# Minibinder variants against an Acinetobacter polyketide cyclase/dehydrase and lipid transport protein

The target is an Acinetobacter protein of the polyketide cyclase/dehydrase and lipid transport family; the sequence shown may be a single domain of it.

Target sequence: MNNKLKTLTFSYSIKIPKESFPLIWKHWNDIANWSNWDKGLLETQSDGNKIKLGKNINILPYGAPDLISAYVTSFIDGQHFTTTSYTPIGAMSIGHSLIEKGAACPDDRVEHTLCIQPHDYEFFKDKIWENLKQNIVQSVNNLVEITKKS

Starting binder, 69 residues: DAIFVNKAKSYLSNMEYYLHQAERLVESGDDSEESRKKFRKNLEYIATLAERFPKVVKRHIKEVAAAES

The predicted pose of the binder on its target:
Amino acid sequence: MNNKLKTLTFSYSIKIPKESFPLIWKHWNDIANWSNWDKGLLETQSDGNKIKLGKNINILPYGAPDLISAYVTSFIDGQHFTTTSYTPIGAMSIGHSLIEKGAACPDDRVEHTLCIQPHDYEFFKDKIWENLKQNIVQSVNNLVEITKKS
Amino acid sequence: DAIFVNKAKSYLSNMEYYLHQAERLVESGDDSEESRKKFRKNLEYIATLAERFPKVVKRHIKEVAAAES
């Protein structure tokens, strides 16, 4: 089997009122409580809650044997951040974006983007990938639902 | 319940992943110390997940029972 690294990418977004953007941003910055909307995570740990470029965030997803160190590798205050991690299964990045209505996008939206380079592409695509995509969908849906109830 | 199924899938598919990696190491015929170390590491990952998975299942059973009462 050829184990060359290939990339899988998935994005999911939902229309939200622009007035909800500060609340989404607040939930993203509440790092200790990410498991409230990201049900694929057992726990998260960081030194403080402020997201900024270079920040280390340790996460423990369900099914992971050890804590995974993720780092903020892209950051636009109030708009976007990306976490990047190296895991036993592959290199992973998760983008978090607040997208304003404009020429390229007809709605104000919240979006998560998952990009992974799995070490074993065939196994990962066949056995793991769909569940990870569902976790992304559930996370965005849960975030939006939280803003509707507050 | 759908959230629990996703958690369970994470444990089972990841345990299968580590077993698959261990199997490939055996199939490679690589008898180096590095290969044997990787083989043992994959088995350790399986054992860790196997210890945690029943706890996750039992917690969900209790949560379902509480919600029904």

The site combines target loops, including K39, the Y62–G63–A64–P65 segment, P88, I89 and D120, with a helical surface bearing F123, K127, I128 and N131. The binder's first helix spans both regions, and its second lies against the loops.

Every structure here is modeled, and every binding outcome is a prediction drawn from that model, not a measurement. Each trial makes one mutation in the parent sequence, meaning the best binder so far.

## Trial 1: L49Y

Binder L49, in the second helix, rests against target G63, A64 and P65. With tyrosine in its place, the variant ranks far worse than the parent sequence and is dropped. The model gives no reliable placement for this binder, so its contacts cannot be read. A large aromatic ring probably does not fit so close to the loop.

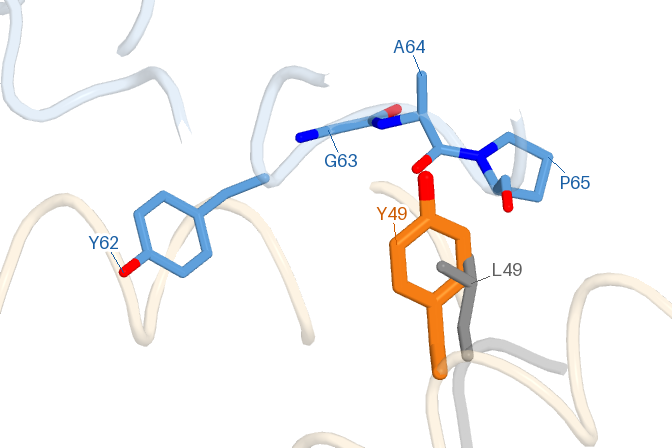
Binder L49Y beside target Y62, G63, A64 and P65, with the old side chain gray, the new one orange and target residues blue. Here and below, any dashes link polar atoms that lie close in one sampled model; the description keeps to bonds found in a majority of the models.

## Trial 2: L49M

The same leucine, lying over target G63 through P65, becomes methionine. This variant scores below the parent sequence, and L49 stays. Methionine reaches G63 and P65 but misses A64, while binder S10 loses its packing against target Y62. Both substitutions suggest that compact, branched leucine matches this surface better than a longer or bulkier side chain.

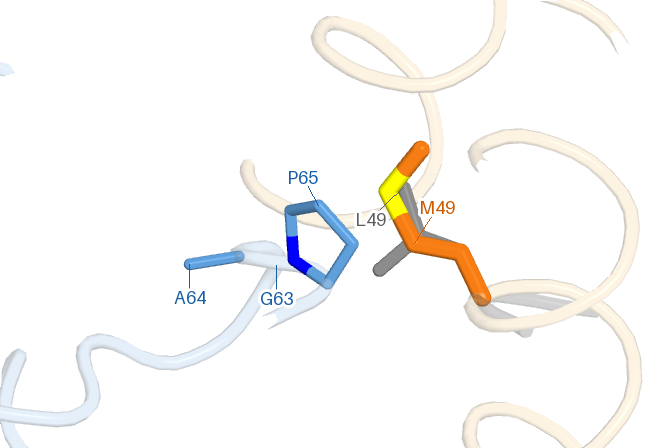
Binder L49M with target G63, A64 and P65.

## Trial 3: K7Q

In the first helix, binder K7 leans on target Y62 and is changed to glutamine. The mutation comes out ahead in the prediction and enters the parent sequence. Q7 keeps the Y62 contact and adds a hydrogen bond to the backbone of target K39, and binder R59 gains one to Y62. A neutral amide can pair with exposed backbone, and it may also sit more comfortably than a positive charge near a target lysine.

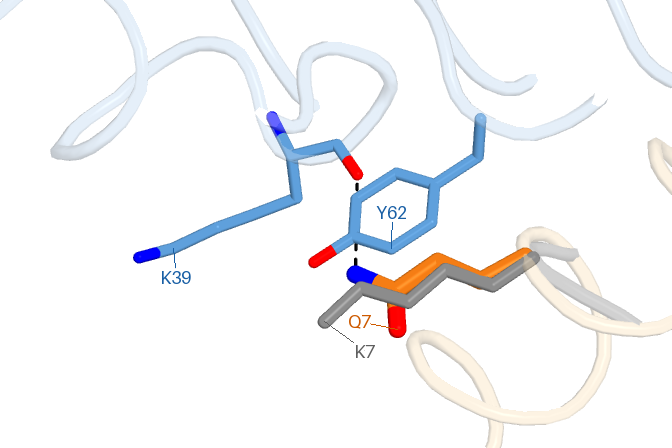
Binder K7Q with target K39 and Y62.

## Trial 4: Y17K

Lysine replaces binder Y17, a first-helix residue nestled among target I89, F123 and I128. The variant scores far below the parent sequence and is set aside. K17 still meets I89 and F123 but not I128, and the hydrogen bond from binder Q21 to target D120 disappears. The likely cost is trading a broad ring for a thin, charged chain in a hydrophobic patch.

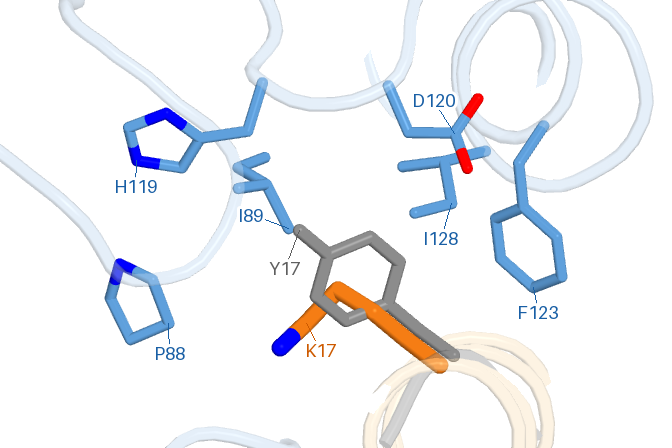
Binder Y17K with target P88, I89, H119, D120, F123 and I128.

## Trial 5: N6Q

Binder N6, early in the first helix, touches target N131 and hydrogen-bonds to it through its own backbone. Lengthening it to glutamine leaves the ranking about the same, so N6 remains. Q6 retains the backbone bond and exchanges the packing for a hydrogen bond to target Q138, plausibly an even trade.

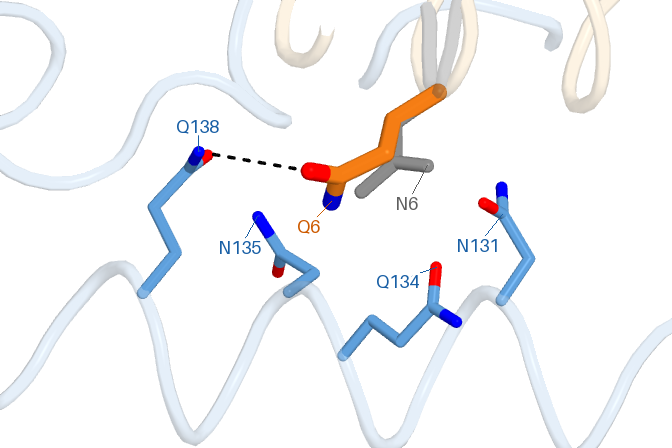
Binder N6Q with target N131, Q134, N135 and Q138.

## Trial 6: E16K

This mutation reverses the charge of binder E16, which contacts target F123 and forms a salt bridge with target K127. The prediction is essentially unchanged, and the parent sequence stands. K16 loses the bridge and only grazes F123. Elsewhere, binder Y17 gains contact with target D120, and binder N14 loses its bond to the target G63 backbone. The bridge may be worth little because water competes for both charges.

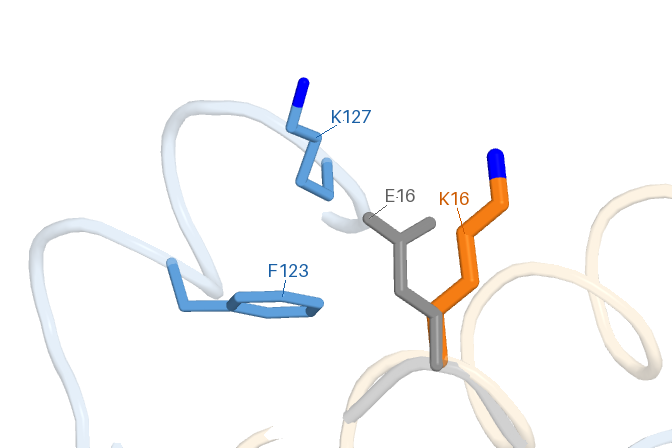
Binder E16K with target F123 and K127.

## Trial 7: R24P

Binder R24, late in the first helix, forms a salt bridge with target D120 in the parent sequence. A proline here ranks about level and is not kept. P24 makes no lasting contact with the target, while binder R59 settles against target Y62. Proline usually disturbs a helix, and the contacts do not explain why it is tolerated.

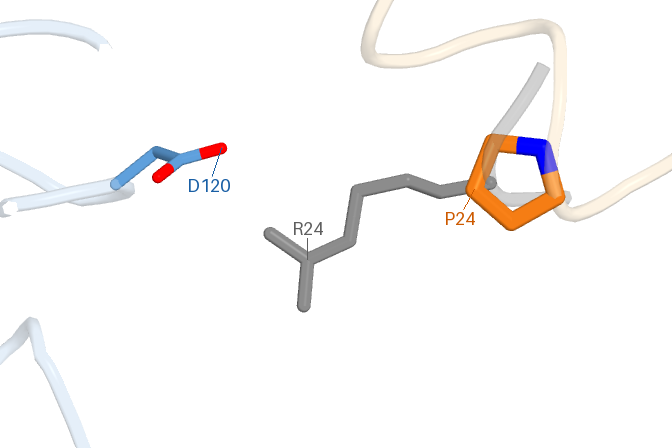
Binder R24P with target D120.

## Trial 8: H20R

One turn earlier, binder H20 hydrogen-bonds to target D120 and lies against target F123. Arginine scores on a par with it, so histidine stays. R20 holds the F123 contact without the hydrogen bond, which suggests that this bond adds little or that a positive charge near D120 makes up for it.

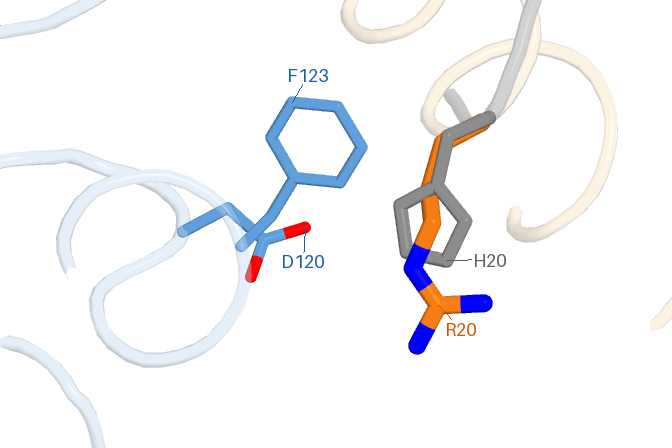
Binder H20R with target D120 and F123.

## Trial 9: V56L

Binder V56 meets target Y62 from the second helix and is enlarged to leucine. The variant ranks better and becomes the parent sequence, now carrying Q7 and L56. In this model L56 only brushes Y62, binder N14 loses its bond to the target G63 backbone, and binder L49 loses contact with target A64. These contacts do not account for the gain; leucine's greater helix propensity is one possible cause.

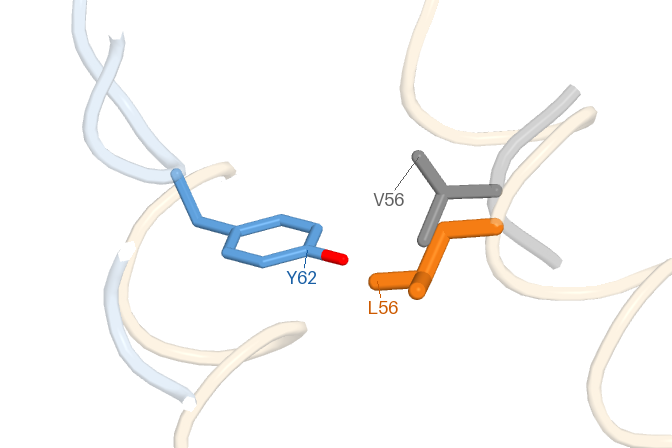
Binder V56L with target Y62.

## Trial 10: Y45W

Tryptophan replaces binder Y45, whose ring extends from the second helix to cover target P65 and P88. It comes out neither ahead nor behind, and Y45 is retained. W45 covers the same prolines, while binder E16 loses its packing against target K127. Either aromatic face seems adequate for these proline rings.

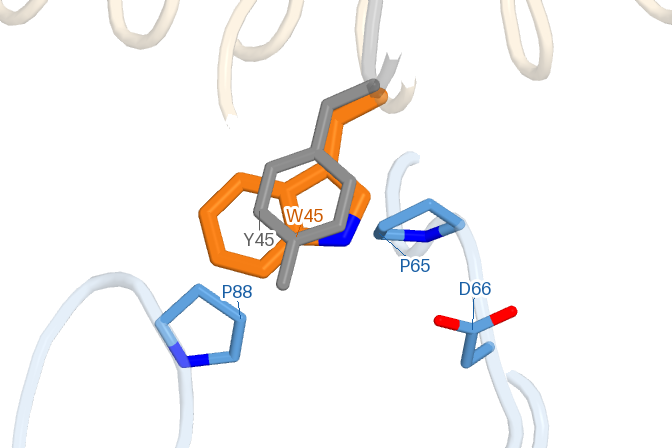
Binder Y45W with target P65, D66 and P88.

## Trial 11: Y11T

Binder Y11, in the first helix, lies across target Y62 and G63 and is reduced to threonine. The variant scores about even with the parent sequence and is not adopted. T11 gives up that packing and hydrogen-bonds to the Y62 backbone.

Other binder residues change partners. S10 bonds to the target G63 backbone, leaving target Y62 and N131. R52 gains contact with target L42 and bonds to the backbone of target Y62 in place of P65. Gains and losses appear to cancel.

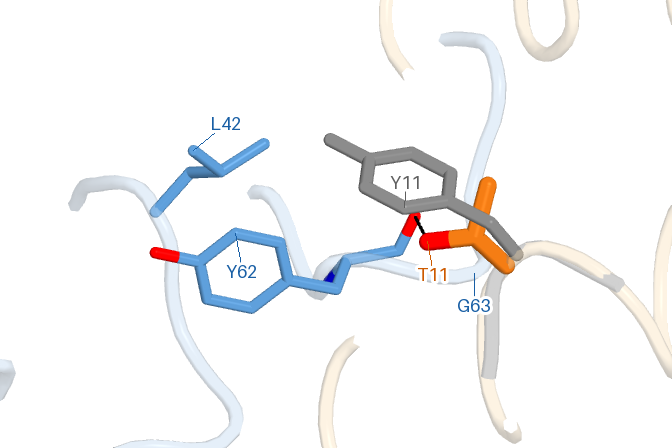
Binder Y11T with target L42, Y62 and G63.

## Trial 12: Y11I

Binder Y11, still against target Y62 and G63, is changed to isoleucine. The result scores above the parent sequence, and I11 is carried forward. Isoleucine sits against Y62, binder S10 and R52 shift much as they do with threonine, and binder N6 gains a hydrogen bond to the target N131 backbone. Both smaller residues seem to let the loop seat differently, but only isoleucine preserves nonpolar packing with Y62, which may explain its advantage.

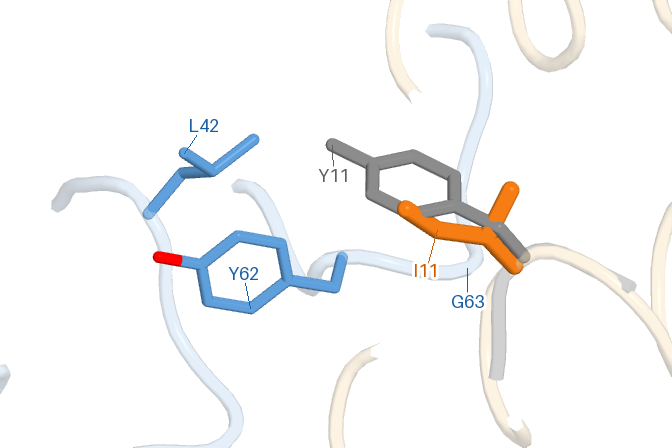
Binder Y11I with target L42, Y62 and G63.

## Trial 13: R24K

Lysine takes the place of binder R24, the salt-bridge partner of target D120. The ranking hardly moves, and R24 stays. K24 forms the same bridge. Since proline removes it with a similar outcome, this charge pair probably contributes little.

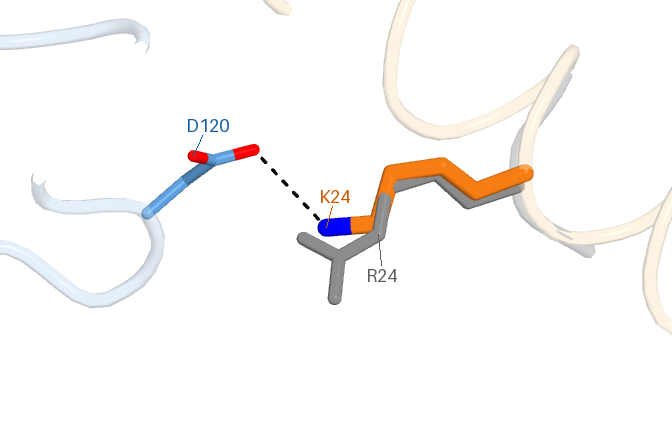
Binder R24K with target D120.

## Trial 14: R52N

From the second helix, binder R52 lies along target L42 and Y62 and hydrogen-bonds to the backbone of target P61, Y62 and A64. Asparagine comes out behind in the prediction and is rejected. N52 has no persistent hold on the target. Binder L49 regains target A64, but binder N6 and K9 lose contacts with target N131. Arginine's reach and multiple hydrogen-bond donors likely engage the loop's carbonyls in a way that a short amide cannot.

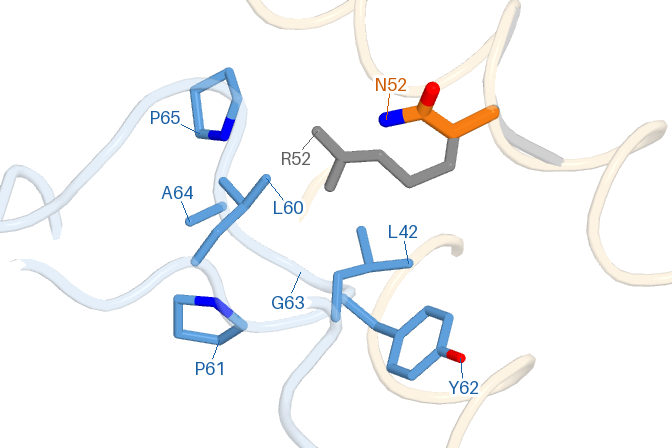
Binder R52N with target L42 and the segment from L60 to P65.

## Trial 15: N14D

Binder N14, midway along the first helix, touches target G63 and becomes aspartate. The variant ranks worse, leaving the parent sequence as it is. D14 still touches G63 and also meets target I89. Because the shape changes so little, the probable penalty is a negative charge beside a hydrophobic side chain and backbone carbonyls.

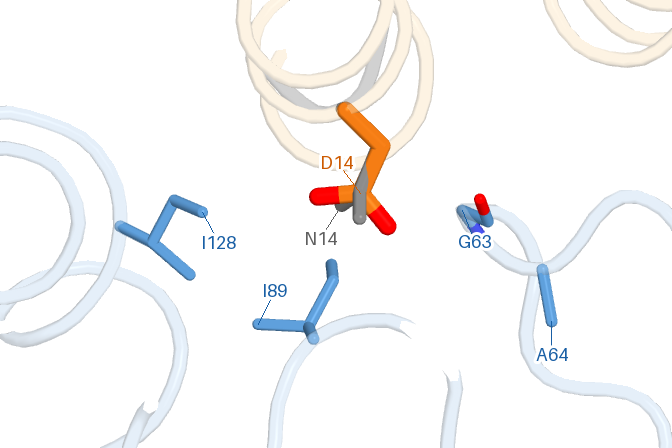
Binder N14D with target G63, A64, I89 and I128.

## Trial 16: V5I

Isoleucine replaces binder V5, a first-helix residue with no consistent target contact. The two sequences score about alike, and V5 is kept. I5 also stays clear of the target, so its extra carbon presumably adds nothing to the interface.

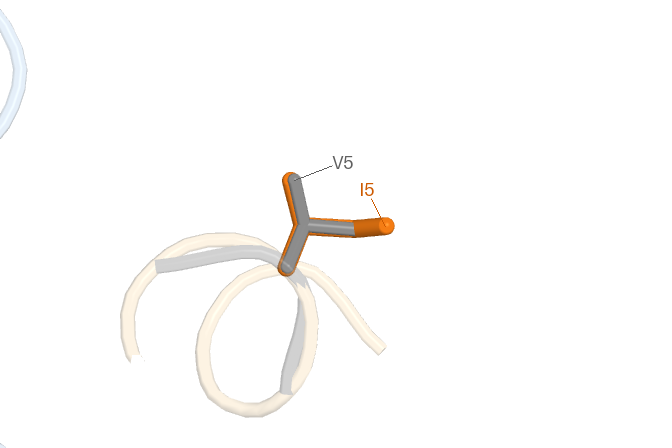
Binder V5I, with no target residue near enough to be drawn.

## Trial 17: E16D

Binder E16, next to target F123 and paired with target K127, is shortened to aspartate. This variant is roughly tied with the parent sequence and is not taken up. D16 keeps the F123 contact but loses the salt bridge. As with lysine at this position, the bridge appears dispensable.

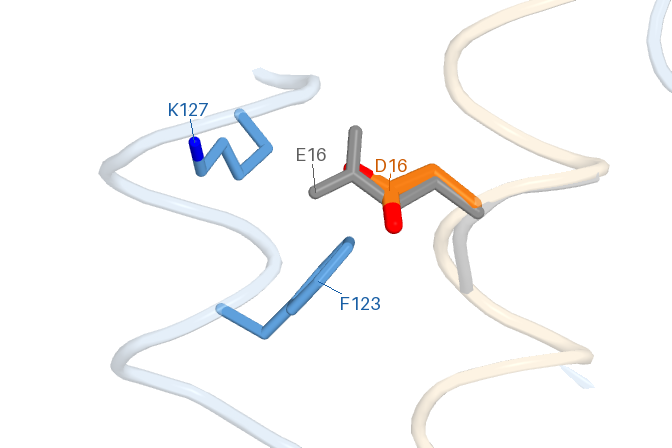
Binder E16D with target F123 and K127.

## The resulting design and what the target favors

The best design carries K7Q, Y11I and V56L. It ranks far better than the start, and its interface is predicted with confidence.

Final sequence: DAIFVNQAKSILSNMEYYLHQAERLVESGDDSEESRKKFRKNLEYIATLAERFPKLVKRHIKEVAAAES

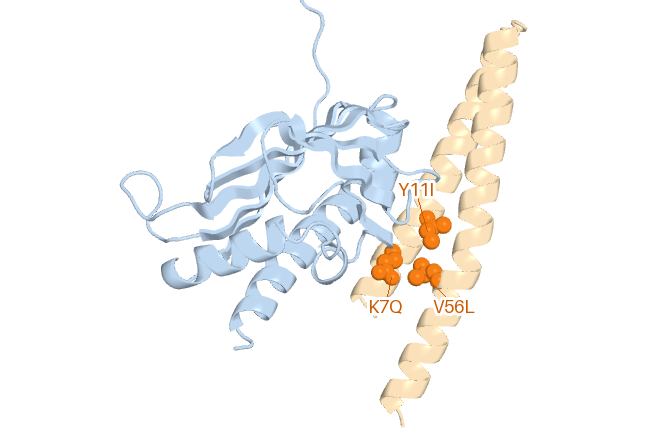
The whole final complex, with the target pale blue, the binder pale orange and side chains that differ from the start as orange spheres.

The predictions favor a binder that fits closely around the target's P61–P65 loop while covering its I89, F123 and I128 patch. On the binder, this calls for a tyrosine ring at position 17 for the patch, a compact leucine at 49 against the loop, and an arginine at 52 that reaches the loop backbone. Neutral amides are preferred at binder positions 7 and 14. Beside target Y62, the models favor medium-sized aliphatic side chains, with isoleucine at binder position 11 and leucine at 56. Tyrosine and tryptophan serve about equally at binder position 45.

The predictions argue against lysine at binder positions 7 and 17, aspartate at 14, methionine or especially tyrosine at 49, and a short amide at 52. The substitutions tried at binder positions 5, 6, 16, 20 and 24 make little difference, even when they remove a salt bridge. Predicted binding therefore seems to depend more on well-fitted nonpolar contacts and hydrogen bonds to the target's backbone than on pairing its surface charges.